The target is an HTH LytTR-type domain-containing protein from Bacillota.

Target sequence: MKLTILQDDAIAEDEIIIRTATRHPRLERLIDLIKQYSITLKAYHNNREYYLPIETIYYIESVDGITYLITEKDSLLCRMSLREIEDSVQHTSFCRISKHMIVNTAHLKAVESYANHRLLLVLKNDDKVLVNRNYVEHLKKQIKKL

Starting binder sequence: MDENRILSDSEALAMFYPLDVAVRHMPPDAPTGPYFAEVDRLERMFKRGVADDDFREQLLIMLGVARERVEAVEAAQ

Co-folded model of the target and the binder:
């Protein structure tokens, strides 16, 4: 893959141009990562609002209407439902892995087989999350882009 | 309070994440005993029951990772 960076003081808006003969799976993953670059989610900690870039999120967990955004070392509250978050991160490296969880596959370190036709994901911060049986094929499609 | 009742998923998670964040921010010279005690307490509570069995299993995995982090801090002391 060749990277060319052209600086032009006359442009009004930054451009990303991808020239390819074929949109192979690794290129699709790169496109997904580029799309998520400007997406933020609003998070709350100690009565402060934070605009959290989604690339800093390792996984998202929501139970009984309470949503947590998990970064490398912290958990922050989010007022969005898991469904609303899933819609906001469409076409990115984020992937629903259970009724309670969305994982950011950009932070995936390892995948292991786990009992009852499930997968155990090991993230780059050593967090471990289960992919429930009904979500395994969806996850496998996403990680083909890695 | 019925200490033997099955925890809801949200109750269990609300108990877990304060410990998890505390462990991730552990000072390198912190006494490890209180951290291990809390890990052990939550392990007993989650093993008694959490409403969703699959979520209970996920919580026990996450608790195991937290225990490993406390063990790593202890080994470095």
């Amino acid at each position: 893959m060749k990277l060319t960076i052209l600086q032009d003081d006359a442009i009004a808006e930054d451009e990303i141009i991808i020239r390819t003969a074929t949109r192979h799976p690794r290129l699709e993953r790169l496109i997904d990562l580029i799309k998520q670059y400007s997406i933020t989610l609003k998070a709350y900690h100690n009565n402060r609002e934070y605009y959290l870039p989604i690339e800093t999120i390792y996984y998202i967990e929501s139970v009984d209407g309470i949503t947590y955004l998990i970064t490398e070392k912290d958990s922050l509250l989010c007022r969005m439902s898991l469904r609303e978050i899933e819609d906001s991160v469409q076409h990115t490296s984020f992937c629903r892995i259970s009724k309670h969880m969305i994982v950011n596959t950009a932070h995936l370190k390892a995948v292991e087989s786990y009992a009852n036709h499930r997968l155990l994901l090991v993230l780059k911060n050593d967090d471990k999350v289960l992919v429930n049986r009904n979500y395994v094929e969806h996850l496998k499609k996403q990680i083909k882009k890695l | 309070m019925d200490e033997n009742r099955i925890l809801s998923d949200s109750e269990a998670l609300a108990m877990f994440y304060p410990l998890d964040v505390a462990v991730r921010h552990m000072p390198p010279d912190a006494p490890t005993g209180p951290y291990f005690a809390e890990v052990d307490r939550l392990e007993r509570m989650f093993k008694r029951g959490v409403a969703d069995d699959d979520f209970r299993e996920q919580l026990l995995i996450m608790l195991g990772v937290a225990r490993e982090r406390v063990e790593a801090v202890e080994a470095a002391q």

All structures and outcomes here are computed by a model, so they are plausible but untested by experiment.

## Mutant 1

The edits are Val21Pro, Asp54Glu, Phe55Leu and Ile61Lys. In the starting binder, Val21 touches target Asp74, Asp54 grazes target Arg118 and Asn132, Phe55 meets target Glu61, Val63 and His100, and Ile61 sits against target Tyr114, Leu120, Lys128 and Leu130.

The mutant is predicted to bind far worse than the start. It cannot be placed reliably, perhaps because lysine brings charge to a largely hydrophobic patch or proline disturbs helix 1.

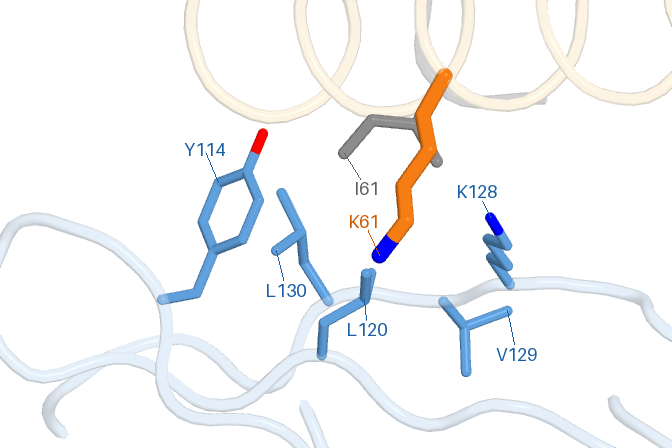
Ile61Lys laid onto the earlier pose, with the old side chain gray, the new one orange, and target Tyr114, Leu120, Lys128 and Leu130 blue. Throughout, dashed lines are the polar contacts of just the one model drawn; the description keeps to bonds found in a majority of the models.

## Mutant 2

Asp52Pro removes a binder loop's salt bridge to target Lys99, and Ile61Gln replaces the helix 3 isoleucine on the hydrophobic patch.

This pair scores far below the start, with no dependable pose. Glutamine may be too polar for the patch, though the loop edit could also be responsible.

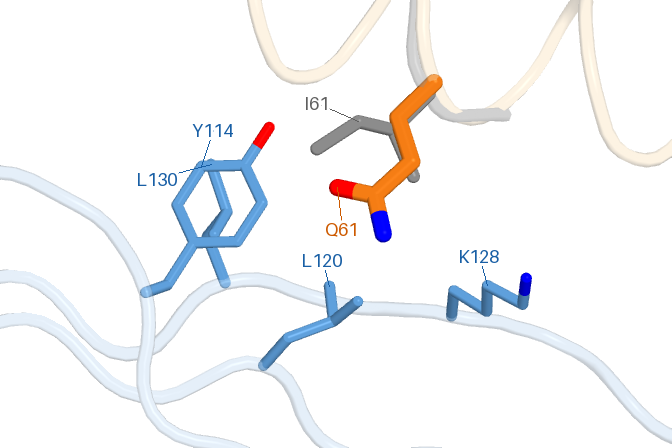
Ile61Gln overlaid on the earlier pose, by target Tyr114, Leu120, Lys128 and Leu130.

## Mutant 3

Ser10Asn and Leu13Pro in helix 1 accompany Val65Met in helix 3. Ser10 hydrogen-bonds to target Asp64, Leu13 rests on target Glu61, Val63 and Tyr68, and Val65 touches target Lys128.

Together they are predicted to improve binding, and the mutant becomes the running best. Asn10 keeps the backbone hydrogen bond and reaches target Ile66, Pro13 retains target Val63 and Tyr68, and Met65 adds target Asp126. The extra packing may outweigh proline's usual cost in a helix.

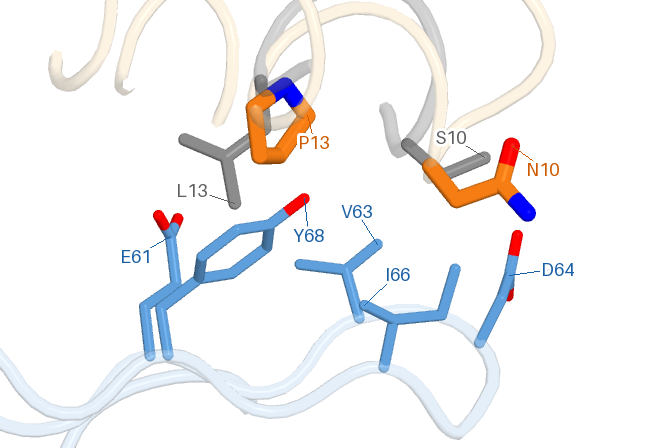
Ser10Asn and Leu13Pro with target Glu61, Val63, Asp64, Ile66 and Tyr68.

## Mutant 4

Arg24Gln and Arg69Gln neutralize binder arginines that form salt bridges with target Asp127. They also hydrogen-bond to the target backbone, at Glu72 and Asn125 respectively.

Predicted binding is far worse than for the running best, and no reliable pose emerges. Removing both charges may leave this acidic area without a partner.

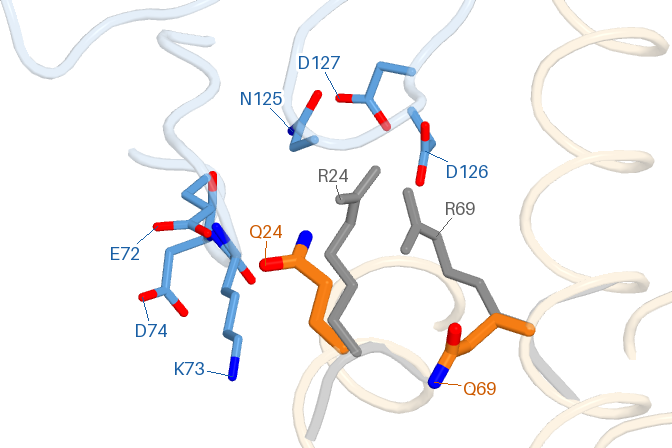
Arg24Gln and Arg69Gln overlaid on the earlier pose, near target Glu72, Asn125 and Asp127.

## Mutant 5

Arg24His replaces the arginine touching target Glu72, Lys73 and Asp127, while Met65Val shortens the side chain against target Asp126 and Lys128.

The mutant scores above the running best and takes its place. His24 keeps only target Lys73, and Val65 only target Lys128, but binder Ile61 gains contact with target Tyr114 and Leu120. Better seating on that patch may explain the gain, with binder Arg69 still available to target Asp127.

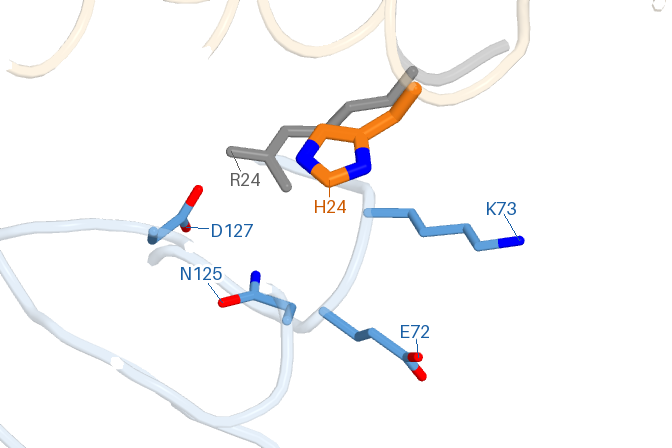
Arg24His with target Glu72, Lys73, Asn125 and Asp127.

## Mutant 6

Asn10Ala trims a side chain lying against target Asp64 and Ile66, and Phe55Val trims one against target Val63.

Predicted binding is about the same, so the running best stays. Ala10 loses target Ile66, whereas Val55 keeps target Val63 and adds His100. Small losses and gains may cancel.

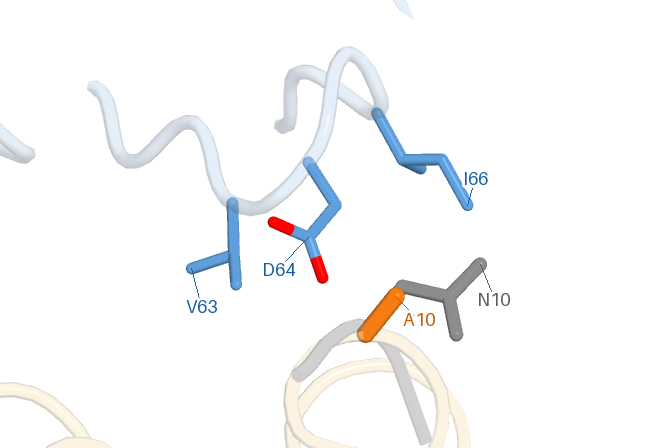
Asn10Ala with target Val63, Asp64 and Ile66.

## Mutant 7

Asp9Asn, Asn10Lys and His25Glu all fall in helix 1. Asp9 lies near the like charge of target Asp64, Asn10 touches target Asp64 and Ile66, and His25 hydrogen-bonds to target Asp74 and the Lys73 backbone.

The combination is predicted to impair binding severely. Asn9 meets target Val63 and Lys10 keeps its neighbors, but Glu25 trades its hydrogen bonds for a negative charge beside target Asp74. That repulsion is a likely contributor.

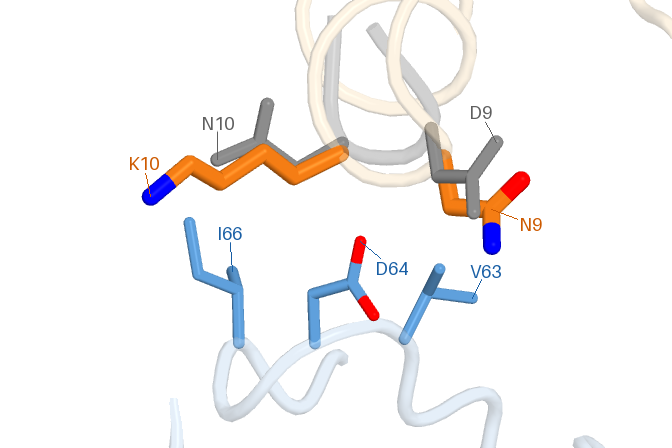
Asn10Lys and Asp9Asn with target Val63, Asp64 and Ile66.

## Mutant 8

Here Pro13Phe joins Glu57Leu and Gln58Met. Pro13 touches target Val63 and Tyr68. In helix 3, Glu57 bonds to target Tyr114 and Arg118, while Gln58 lies against target Met101 and Val129 and hydrogen-bonds to the target backbone at Lys128 and Leu130.

The result scores far below the running best and lacks a trustworthy pose. Leucine and methionine cannot reproduce those polar bonds, which may matter, as may phenylalanine's bulk.

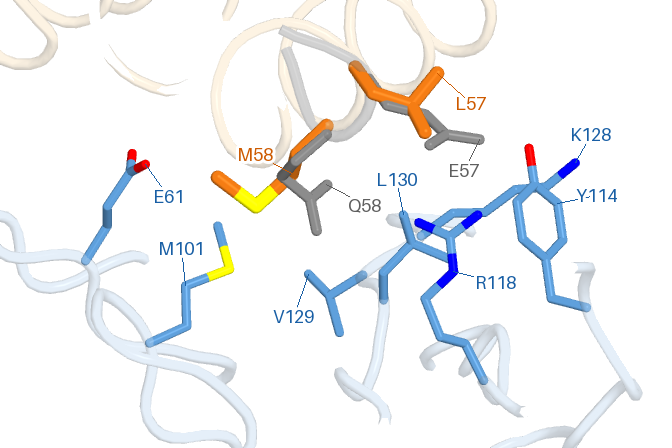
Gln58Met and Glu57Leu overlaid on the earlier pose, near target Met101, Arg118, Lys128 and Leu130.

## Mutant 9

Pro13Leu and Phe55Val change binder residues that both touch target Val63, with Pro13 also meeting target Tyr68.

This mutant is predicted to bind far worse. Leu13 now lies against target His100, which Val55 only brushes, and binder Tyr17 loses its hydrogen bond to target Glu61. Binder Asp20 approaches that same glutamate, suggesting an unfavorable seating of helix 1.

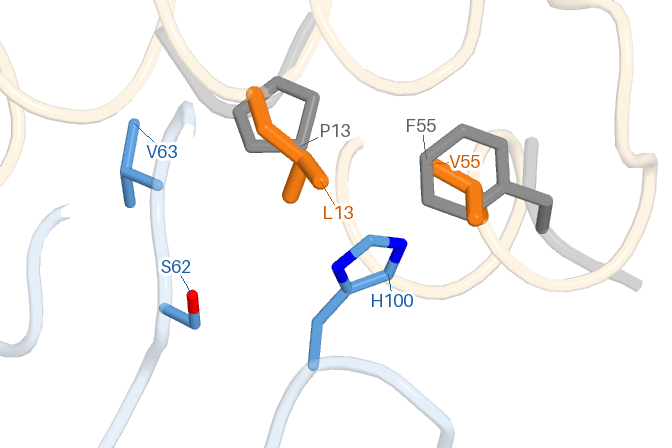
Pro13Leu and Phe55Val near target Ser62, Val63 and His100, with the old binder laid onto the new pose.

## Mutant 10

The edits are Asn10Ser, Pro13Leu, His24Lys and Phe55Val. Beforehand, Asn10 touches target Asp64 and Ile66, Pro13 target Val63 and Tyr68, His24 target Lys73, and Phe55 target Val63.

The set is predicted to improve binding and becomes the running best. Ser10 hydrogen-bonds to target Asp64, Leu13 covers target Glu61, Val63 and Tyr68, Lys24 adds a salt bridge to target Asp127, and Val55 meets target His100. Only Ser10 and Lys24 distinguish this binder from mutant 9, so their polar bonds may hold helix 1 where leucine fits.

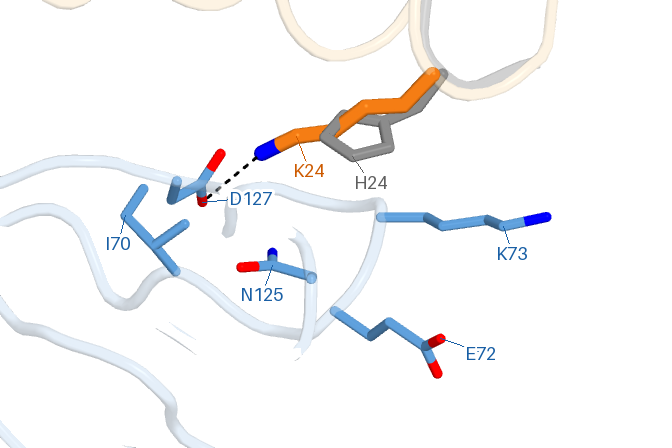
His24Lys with target Glu72, Lys73 and Asp127.

## Mutant 11

Leu13Met, Lys24Asp, Asp54Leu and Arg69His come together. Leu13 covers the surface around target Val63, Asp54 hydrogen-bonds to target Asn132, and Lys24 and Arg69 pair with target Asp127.

The mutant scores far below the running best, and its placement is uncertain. As in mutant 4, target Asp127 loses both positive partners, and the new aspartate may also repel it.

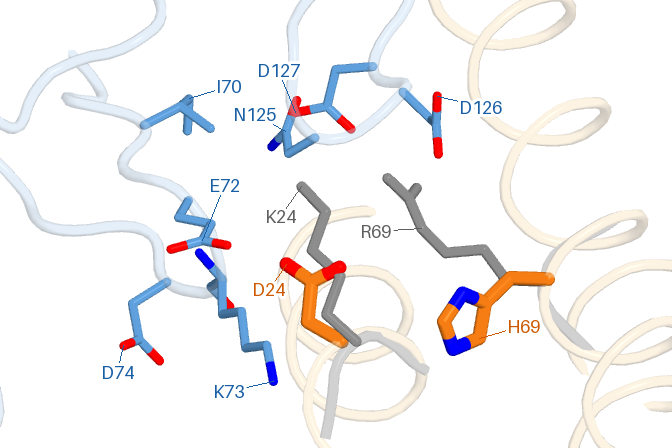
Lys24Asp and Arg69His overlaid on the earlier pose, near target Lys73, Asn125 and Asp127.

## Mutant 12

This mutant carries Asp9Ile, Ser10Asn, Leu13Arg and Arg69Tyr. Binder Asp9 and Leu13 touch target Val63, Ser10 bonds to target Asp64, and Arg69 to target Asn125 and Asp127.

It is predicted to bind worse. Ile9 keeps target Val63, and Arg13 gains a salt bridge to target Glu61 plus hydrogen bonds to the target backbone. However, Asn10 loses the serine's bonds and Tyr69 finds no lasting contact, losses that may outweigh the gains.

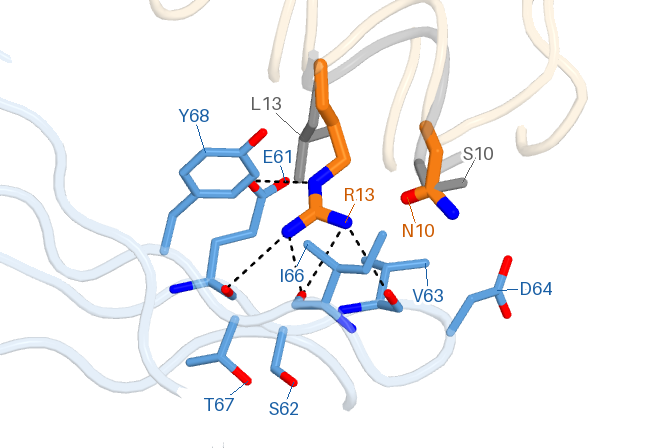
Leu13Arg and Ser10Asn with target Glu61, Val63, Asp64, Ile66 and Tyr68.

## Mutant 13

Tyr17Arg is combined with Gln58Asn, Ile61Leu and Arg69Glu. Tyr17, in helix 1, hydrogen-bonds to target Tyr59 and Glu61 and rests on target Tyr68, Ile70 and Ser75. Gln58 holds the target backbone, Ile61 the hydrophobic patch, and Arg69 target Asp127.

These edits are predicted to impair binding greatly. The pose shifts: Arg17 pairs with target Glu61, Asn58 and Leu61 meet target Arg118, and Glu69 pairs with target Lys128. Asparagine may be too short for the backbone bonds, and the new salt bridges apparently do not compensate.

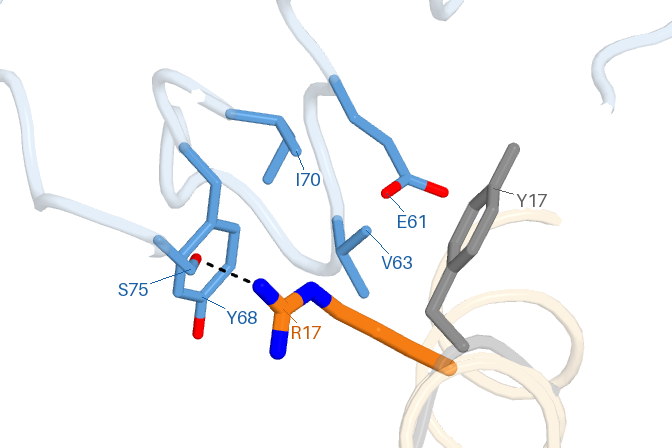
Tyr17Arg near target Glu61, Tyr68, Ile70 and Ser75, with the old binder laid onto the new pose.

## Mutant 14

The edits are Asp9Ser, Ser10Gln, Val21Asn and Arg69Leu. Asp9 and Ser10 adjoin target Asp64, Val21 touches target Asp74 and Ser75, and Arg69 bonds to target Asn125 and Asp127.

The mutant scores about level with the running best, which stays. Ser9 removes a like charge and Gln10 reaches target Ile66, while Asn21 and Leu69 make little contact. Binder Arg69 appears dispensable here, perhaps because Lys24 remains.

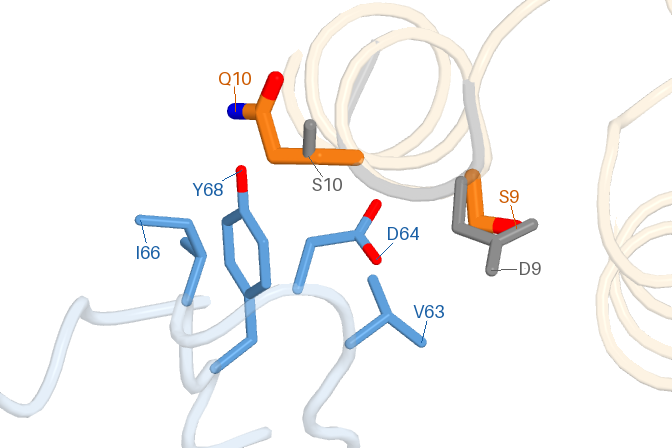
Ser10Gln and Asp9Ser with target Val63, Asp64, Ile66 and Tyr68.

## Mutant 15

Ser10Val removes a hydroxyl bonded to target Asp64, and Tyr17Leu removes one bonded to target Tyr59 and Glu61.

Predicted binding hardly changes, and neither edit is kept. Val10 retains the backbone hydrogen bond and adds target Val63 and Ile66, while Leu17 still covers target Tyr68, Ile70 and Ser75. Packing may matter more than hydrogen bonding at binder position 17.

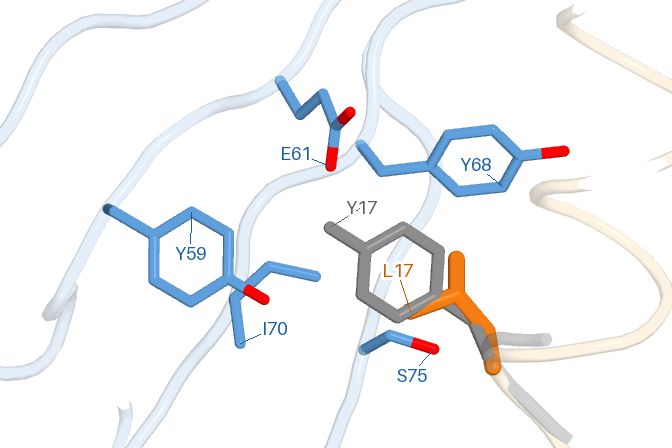
Tyr17Leu with target Tyr59, Glu61, Tyr68, Ile70 and Ser75.

## Mutant 16

Leu13Tyr and Ile61Phe introduce aromatic rings. Leu13 lies on target Glu61, Val63 and Tyr68, and binder Ile61 on target Tyr114, Leu120 and Leu130.

The pair scores far below the running best. Tyr13 adds a hydrogen bond to target Glu61, and Phe61 exchanges target Leu130 for Lys128. The rings may be too bulky, though the contacts do not fully explain so large a drop.

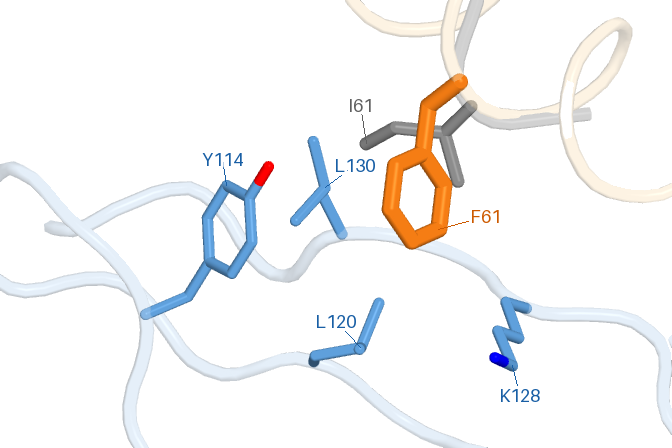
Ile61Phe with target Tyr114, Leu120, Lys128 and Leu130.

## Mutant 17

His25Ser replaces the residue bonded to target Lys73 and Asp74, and Gln58His the one bonded to the backbone of target Lys128 and Leu130.

The mutant is predicted to bind about as well, leaving the running best in place. Ser25 merely grazes target Lys73, while His58 touches target Tyr59 and Met101 and keeps the Lys128 bond. That partial hold on the backbone may suffice.

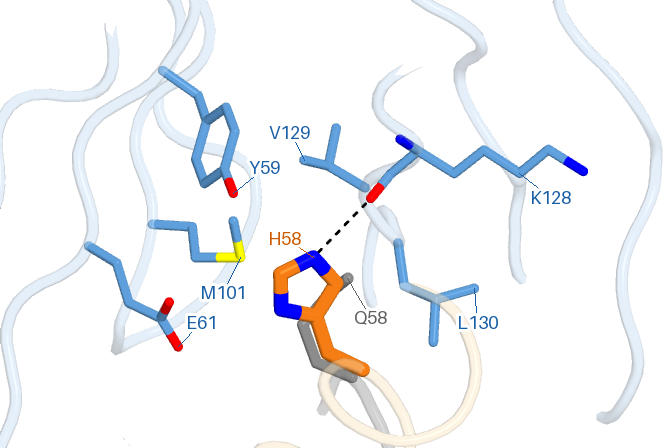
Gln58His with target Tyr59, Met101, Lys128 and Leu130.

## Mutant 18

Glu57Ile removes a salt bridge to target Arg118, and Ile61Lys replaces the side chain on target Tyr114, Leu120 and Leu130.

Binding is predicted to be far worse, with no credible pose. Charge on the hydrophobic patch is again a likely cause, although the lost salt bridge may contribute.

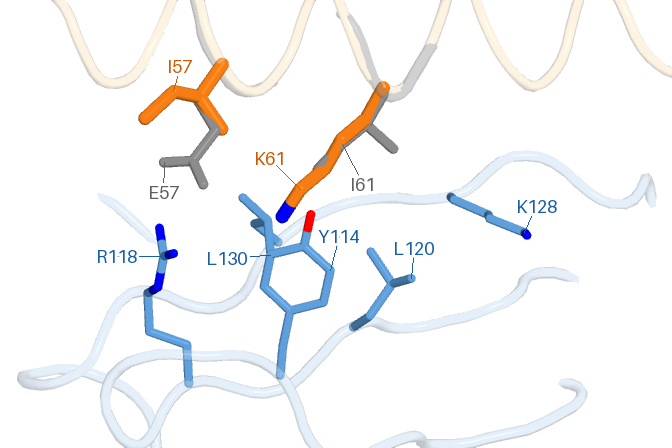
Ile61Lys and Glu57Ile overlaid on the earlier pose, near target Tyr114, Arg118, Leu120 and Leu130.

## The overall best and what the predictions favor

Mutant 10 is the overall best: MDENRILSDSEALAMFYPLDVAVKHMPPDAPTGPYFAEVDRLERMFKRGVADDDVREQLLIMLGVARERVEAVEAAQ

It is predicted to bind far better than the start, with a confidently modelled interface. The net edits are only Arg24Lys and Phe55Val, and neither is tested alone.

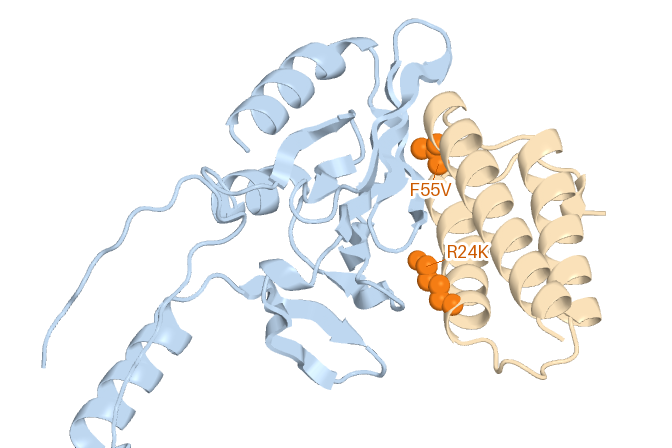
The final complex, with the target pale blue, the binder pale orange, and the Arg24Lys and Phe55Val side chains as orange spheres.

On binder helix 3, the predictions favor isoleucine at 61 against target Tyr114, Leu120 and Leu130. Every mutant with lysine, glutamine, leucine or phenylalanine there scores far lower, though each carries other edits. They also favor glutamine or histidine at 58 to hydrogen-bond to the target backbone, and retaining Glu57 opposite target Arg118. Valine at 55 suits the best design, but its effect appears to depend on the rest of the sequence.

On helix 1, the favored arrangement has leucine at 13 near target Val63 and Tyr68, together with serine at 10 and lysine at 24. Position 17 accepts tyrosine or leucine against target Tyr68 and Ile70. Binder positions 9, 10, 21 and 25 tolerate some variety.

Finally, the predictions favor keeping a positive partner for target Asp127 at binder position 24 or 69. They argue against removing both charges, placing acidic side chains at 24 or 25, or putting polar or bulky residues at 61.